# Designing a minibinder against a fungal glutaredoxin domain

A proline stands at the start of a target helix, next to a tyrosine and between the two cysteines of the classic glutaredoxin motif. The target is a glutaredoxin domain-containing protein from leotiomyceta, and the binder is a 76-residue minibinder with three helices.

Target sequence: MGSSLSTPKNDPQVEAHIQRLVAENPVIAFTKVTCPYCASTKLILKQKRVQHVCIDVDITSGGSALHHTLKQMTGQRTVPCIFINGQRIGGNSELRALKKSGELDKMLESVPRTADHVG

Starting binder sequence: ADKDDEAEVRRFLKIIIRALLKGDDEDEETLRLFVSFYKLFYRMLARRRGEAGAGIDIDAAFDEALEEVLKEEEED

Computed backbone of the complex, before any changes:
Amino acid sequence: MGSSLSTPKNDPQVEAHIQRLVAENPVIAFTKVTCPYCASTKLILKQKRVQHVCIDVDITSGGSALHHTLKQMTGQRTVPCIFINGQRIGGNSELRALKKSGELDKMLESVPRTADHVG
Amino acid sequence: ADKDDEAEVRRFLKIIIRALLKGDDEDEETLRLFVSFYKLFYRMLARRRGEAGAGIDIDAAFDEALEEVLKEEEED
Repeated sequence: MGSSLSTPKNDPQVEAHIQRLVAENPVIAFTKVTCPYCASTKLILKQKRVQHVCIDVDITSGGSALHHTLKQMTGQRTVPCIFINGQRIGGNSELRALKKSGELDKMLESVPRTADHVG
Repeated sequence: ADKDDEAEVRRFLKIIIRALLKGDDEDEETLRLFVSFYKLFYRMLARRRGEAGAGIDIDAAFDEALEEVLKEEEED
């Protein structure tokens, strides 16, 4: 019995999992620890002091399938792949542009802050 | 001199993190320097630790450097 991990098919359960992660986390980025632009994205999000999740697809079990599915869902081949309030904003360049214009702060107004959370 | 390569790269990484945090207008040259030093930092740690766990150790080392910079900014 062969493993389904090597099959090139899109896995609907992985797609549903990604959709849940994006829906449940107001700020989430799909990242790699090997990627400097992902590290830059983390730096920006920590500077804003908002709650956020980073999923490192290069060190997570099943991360290759997750990244493959993410690319098909979004059309974005690269990391980081960043979602704010359920909407894909793109990668590090797009995040930095939103920061420069002041729009990032507006998008983050509804996101819980890390410093004022009890527990 | 060569024995402290990791400490020197970490020191330069903190300098560049501090520059990125203080700039409201991101300057493309500072970002390119960060990218270059992060790649150097990653390669250095991966060479010393092998493949298993190198990515995790590098992520933790970066987070530690970032937290140190953030703490220093608040105390000054």

All structures and outcomes here are computed from predicted interfaces, not measured. Every substitution is in the binder, and target residues are always identified as such. Each mutant is compared with the parent, the best design up to that point.

## The target helix and the proline at its start

What does L20→M do in the binder's first helix? Predicted binding is greatly reduced. L20 rests against target L43, and with methionine there the binder cannot be placed with confidence. Both side chains are hydrophobic, so the contact may depend on the branched shape of leucine, which the longer, more flexible methionine lacks.

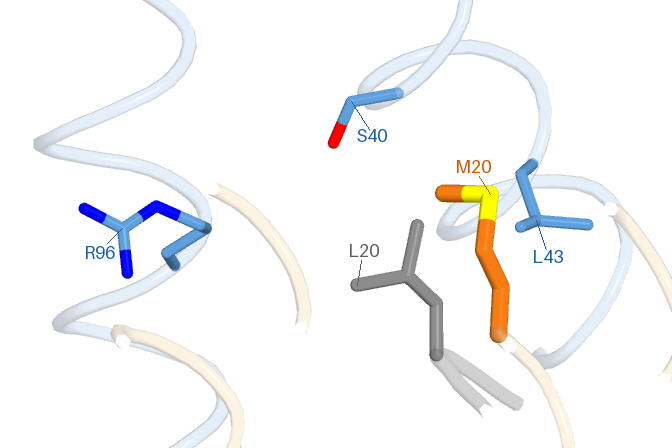
L20→M beside target S40, L43 and R96, with the old side chain in gray, the new one in orange and target residues in blue. The close-ups each come from a single predicted structure, whose polar contacts are dashed; the text goes by what most predictions agree on, which may be fewer bonds.

How does L66→Q fare in the third helix? It is disfavored by the calculation. L66 lies against target L43 and K46, and the mutant has no reliable binding position. Lysine has a long hydrocarbon stem, so both neighbors offer nonpolar surface that a polar amide probably covers less well.

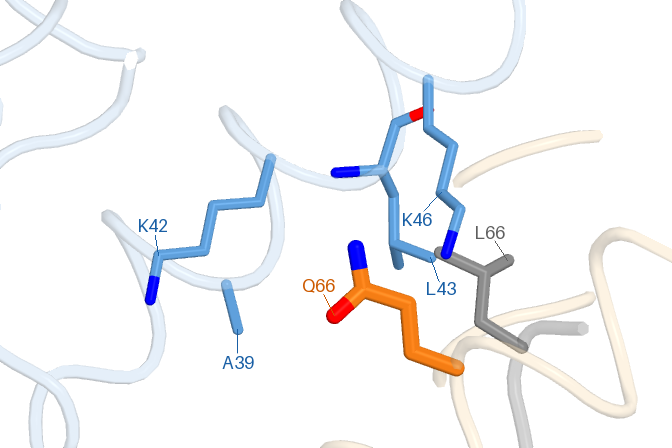
L66→Q with target A39, K42, L43 and K46.

What follows from K39→M/E67→Q? The modelled interaction gets weaker. In the parent, K39 on the second helix touches target P36, and E67 on the third forms a salt bridge with target K46. Both charges disappear and the mutant's placement becomes uncertain, but either substitution could be responsible.

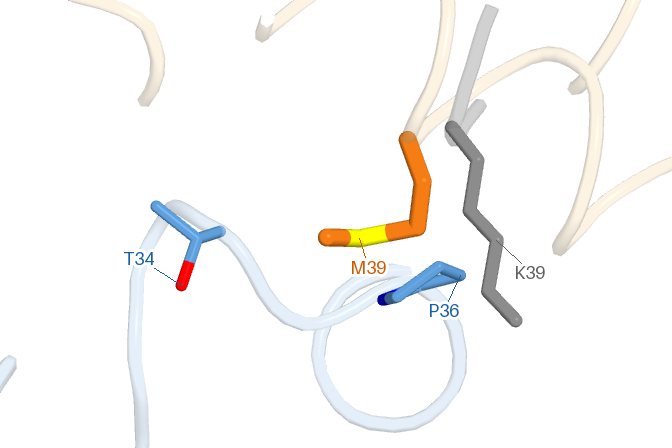
K39→M near target T34 and P36.

What is the effect of F62→K/E74→D, both in the third helix? This mutant is a poorer predicted binder, with no dependable model of its complex. F62 covers target A39 in the parent, while E74 pairs with target R49. Lysine brings charge to a nonpolar contact and aspartate shortens the acid's reach, and either could matter.

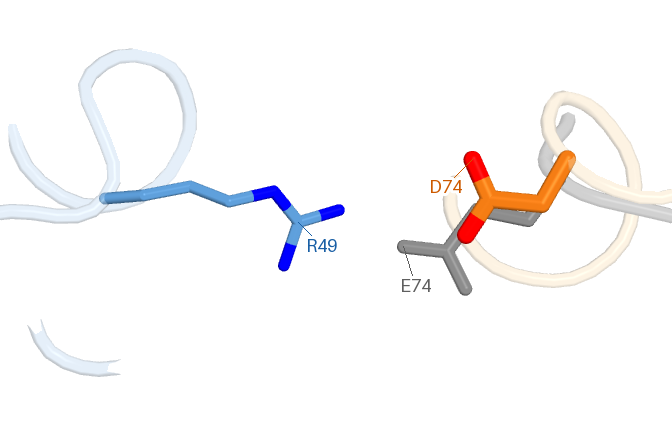
E74→D near target R49, with the mutant overlaid on the parent's pose.

How does the calculation treat E67→L? It is strongly disfavored. Leucine cannot form the salt bridge that E67 makes with target K46, and the binder no longer settles convincingly on the target. Losing that charge pair is a plausible cause, perhaps compounded by placing a hydrophobic group in polar surroundings.

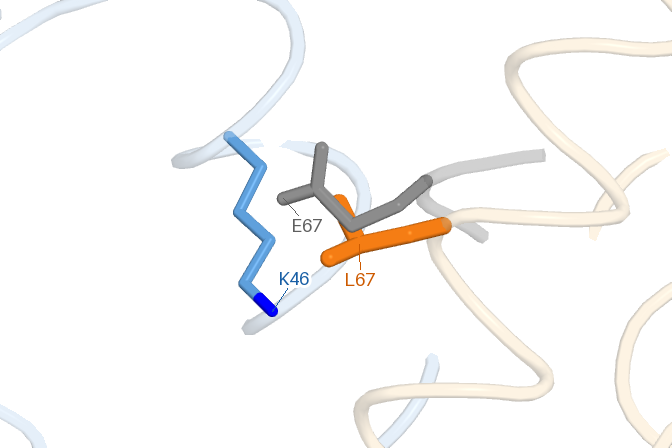
E67→L beside target K46.

What happens with E26→Q/Y38→I? The mutant is expected to be a much weaker binder, and its position is unresolved. E26, in a loop, only grazes target R96. Y38, on the second helix, hydrogen-bonds to the backbone of target V33 and lies against target C35, P36 and A39. Isoleucine has neither the ring nor the hydroxyl, making it the likelier cause, though the pair does not isolate it.

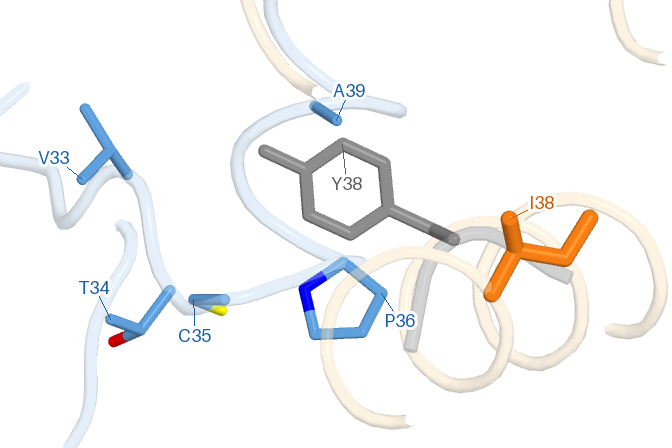
Y38→I among target V33, T34, C35, P36 and A39, with the mutant overlaid on the parent's pose.

## The basic rim and its nonpolar neighbors

What does D63→V do in the third helix? Predicted binding is improved, and this mutant becomes the parent. D63 only brushes target K46, valine makes no lasting target contact, and binder Y38 loses its contact with target C35. These changes do not explain the gain, although removing an acid close to binder D59 and E67 might ease repulsion within the helix.

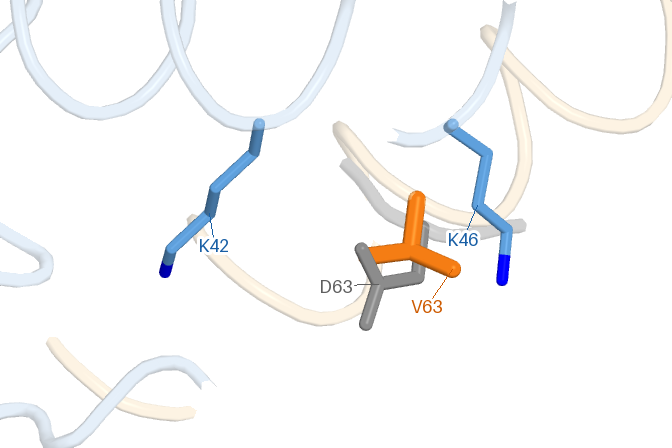
D63→V near target K42 and K46.

How does K39→H compare with this parent? The modelled interaction gets much weaker. K39 leans on target P36, whereas the histidine mutant has no trustworthy placement. The flexible stem of lysine may fit against the proline in a way that a shorter, stiffer side chain cannot.

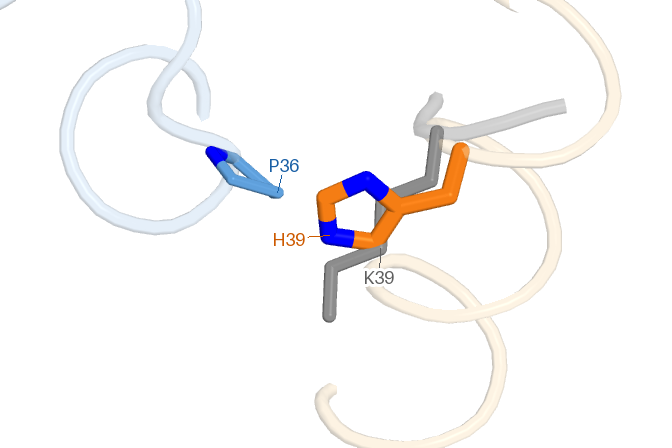
K39→H beside target P36.

What comes of E26→Y/E67→N? Predicted binding is sharply reduced, and no clear complex emerges. In this parent, E26 touches target K100 and E67 pairs with target K46. Asparagine removes that salt bridge, as leucine does, but the bulky tyrosine in the loop may also contribute.

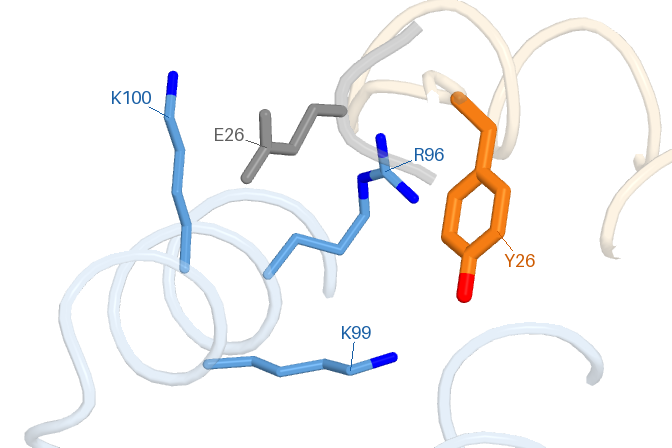
E26→Y near target R96, K99 and K100, with the mutant overlaid on the parent's pose.

How does L66→E fare? It is a far poorer predicted binder. The leucine that covers target L43 and K46 gives way to an acid, and the binding position becomes doubtful. Glutamate could in principle pair with the lysine, but any such attraction apparently fails to replace the nonpolar contact.

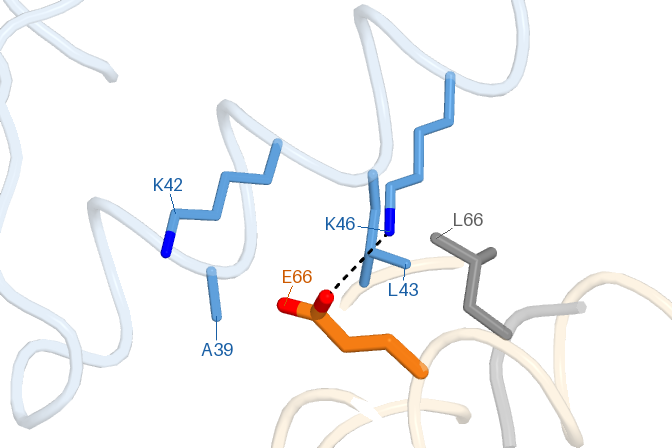
L66→E with target A39, K42, L43 and K46.

What is the effect of L31→Q in the second helix? The calculation strongly disfavors it. L31 sits against target Y37 and R96, and the mutant cannot be positioned reliably. An aromatic ring and an arginine stem probably suit leucine better than an amide, which needs hydrogen-bond partners when it leaves water.

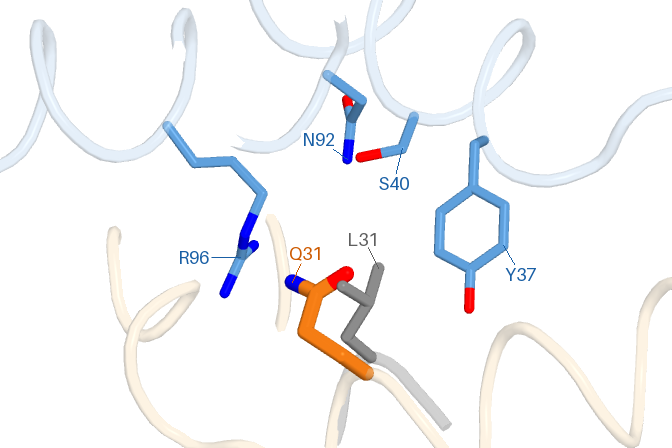
L31→Q near target Y37, S40, N92 and R96, with the mutant overlaid on the parent's pose.

## Along the binder's third helix

What happens with L66→D? Predicted binding is essentially unchanged, so the parent keeps its leucine. Aspartate gives up target L43 and K46 and only skims target R49, while the neighboring contacts rearrange. Binder I58 meets target L43, and binder F62 moves from target A39 to Q47. Binder D59 switches its salt bridge from target K42 to K46 and escapes the like charge of target D56. This shifted fit may compensate for the missing leucine, though why glutamine and glutamate find no equivalent is unclear.

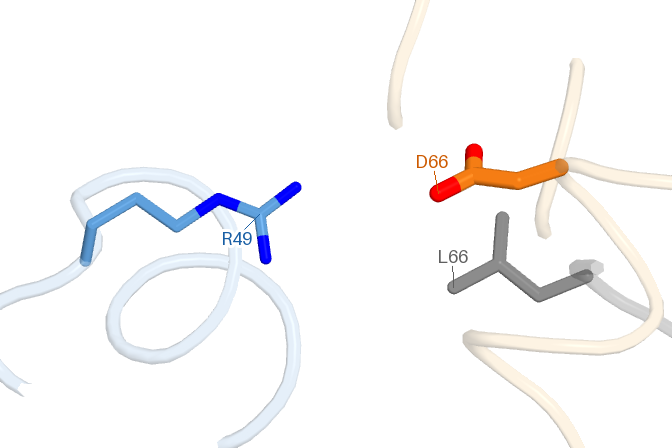
L66→D near target R49, with the parent overlaid on the mutant's pose.

What does I58→L/L70→M do? The modelled interaction gets much stronger, and both substitutions pass into the new parent. Position 58 stays in marginal contact with target V33, and M70 lies against target K46 as L70 does. Elsewhere, binder L20 regains contact with target L43, and binder Y38 with target C35. The pair may help the whole binder seat more closely, but neither substitution can be credited alone.

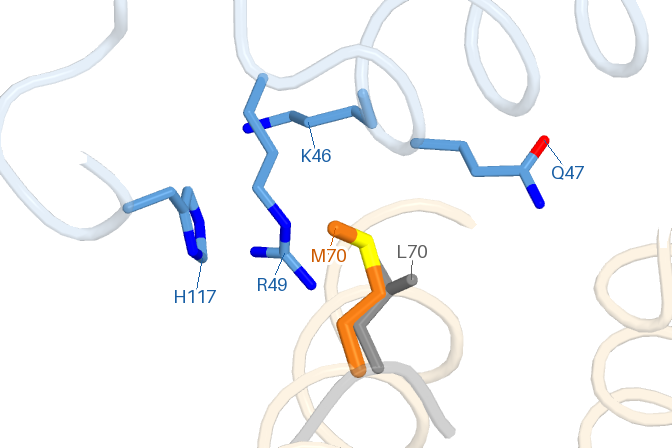
L70→M with target K46, Q47, R49 and H117.

How does L66→E behave in this new parent? Predicted binding is again greatly reduced. L66 still covers target L43 and K46, and the glutamate mutant again lacks a well-defined complex. The same outcome in two parents suggests that glutamate itself fits this spot poorly.

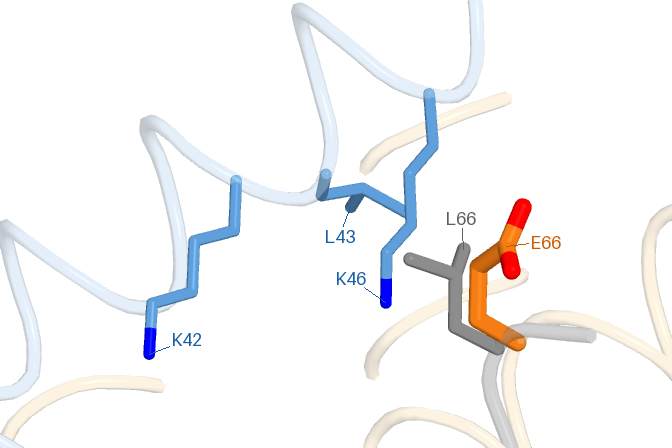
L66→E beside target K42, L43 and K46.

## The binder loop near the target's R96

What follows from E26→F/E28→K? This mutant is expected to be a far weaker binder, and its placement is uncertain. E26 has no persistent target contact in this parent, while E28, early in the second helix, lightly touches target R96. A lysine there could repel the arginine, and phenylalanine could be unsuitable in the loop, but their effects cannot be separated.

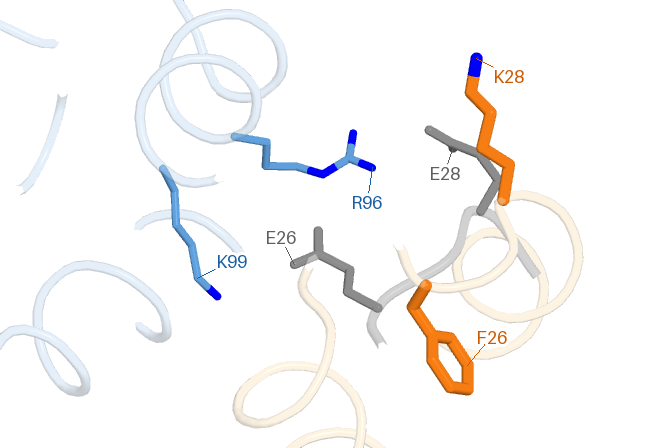
E26→F/E28→K near target R96 and K99, with the mutant overlaid on the parent's pose.

How does E26→D/E67→L fare? It is heavily disfavored by the calculation, with no convincing bound arrangement. Aspartate preserves the loop's charge, while leucine removes the salt bridge to target K46. Since E67→L alone has a large cost in the starting design, it is probably enough to account for this result.

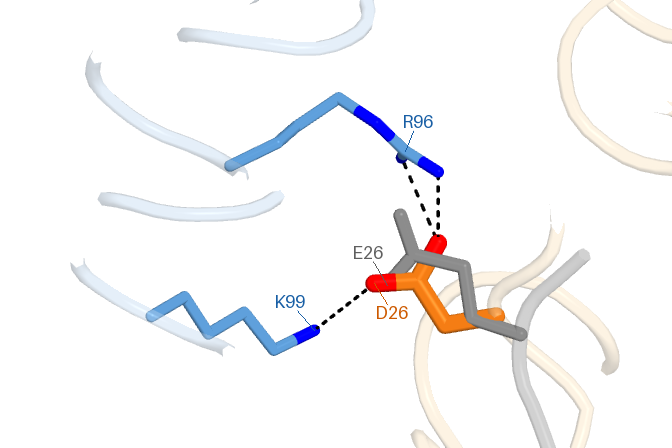
E26→D near target R96 and K99.

## Nonpolar side chains of the first and third helices

What is the effect of L21→F? The modelled interaction gets far weaker. L21, on the first helix, nestles against target L43 and Q47, and the phenylalanine mutant finds no assured position. The side chain remains hydrophobic, so the size or flat shape of the ring is the likely difficulty.

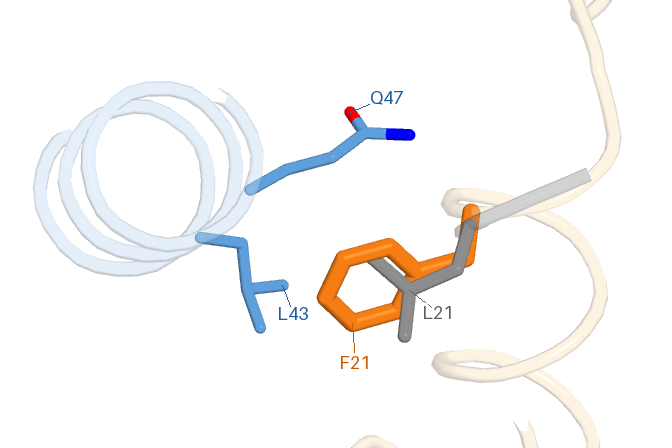
L21→F beside target L43 and Q47.

What happens with F62→W? The mutant is a much poorer predicted binder. In this parent, F62 contacts target A39, K42 and L43. Tryptophan keeps the alanine and leucine contacts but loses the lysine. That modest change does not fully explain so large a drop, though the bigger ring may disturb how the third helix sits.

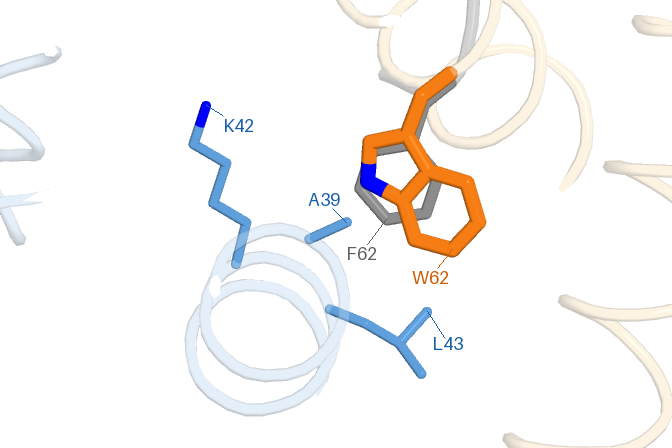
F62→W with target A39, K42 and L43.

What does V9→A do in the first helix? It is favored by the calculation and is carried forward. Neither valine nor alanine keeps any contact with the target, so the contacts offer no explanation. Alanine generally suits a helix better than valine does, and it may help through the binder's own fold.

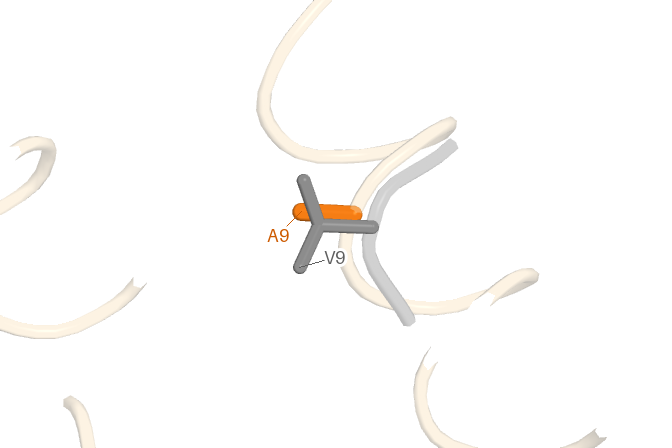
V9→A, with no target residue close enough to be drawn.

## The whole interface

The best design carries V9→A/I58→L/D63→V/L70→M. It is expected to be a much stronger binder than the starting design, and its interface is predicted with confidence.

Final binder sequence: ADKDDEAEARRFLKIIIRALLKGDDEDEETLRLFVSFYKLFYRMLARRRGEAGAGIDLDAAFVEALEEVMKEEEED

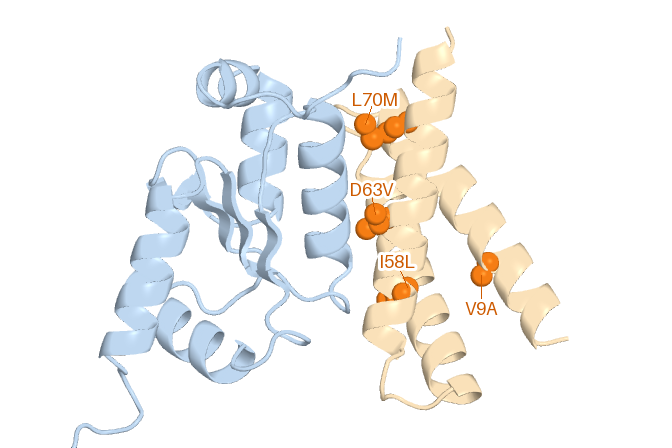
The final complex, with the target in pale blue, the binder in pale orange and the side chains that differ from the start as orange spheres.

The predictions favor a largely nonpolar cover over target P36, Y37 and A39. The binder's second helix supplies it through L31, F34, V35, Y38 and K39, with Y38 also hydrogen-bonding to the backbone of target V33. Single substitutions support leucine at binder position 31 and lysine at 39. The case for Y38 rests on its contacts and a double mutant, while F34 and V35 are untested.

Along the target helix, from A39 to Q47, the predictions favor leucines at binder positions 20, 21 and 66 and phenylalanine at 62. Binder M70 is favored in combination with L58. Around this patch, the target's basic residues meet acids: binder D59, E67, E74 and E28 pair with target K42, K46, R49 and R96, respectively. Of these acids, only E67 is tested alone.

The calculation argues against removing that acid, enlarging the side chains at binder positions 21 and 62, or assuming that methionine can stand in for L20. Polar replacements for binder L31 and L66 are also best avoided, since only aspartate at 66 breaks even, and with a rearranged interface. The predicted gains come from keeping the central nonpolar contacts and surrounding salt bridges while adjusting positions at the edge of the interface or away from it.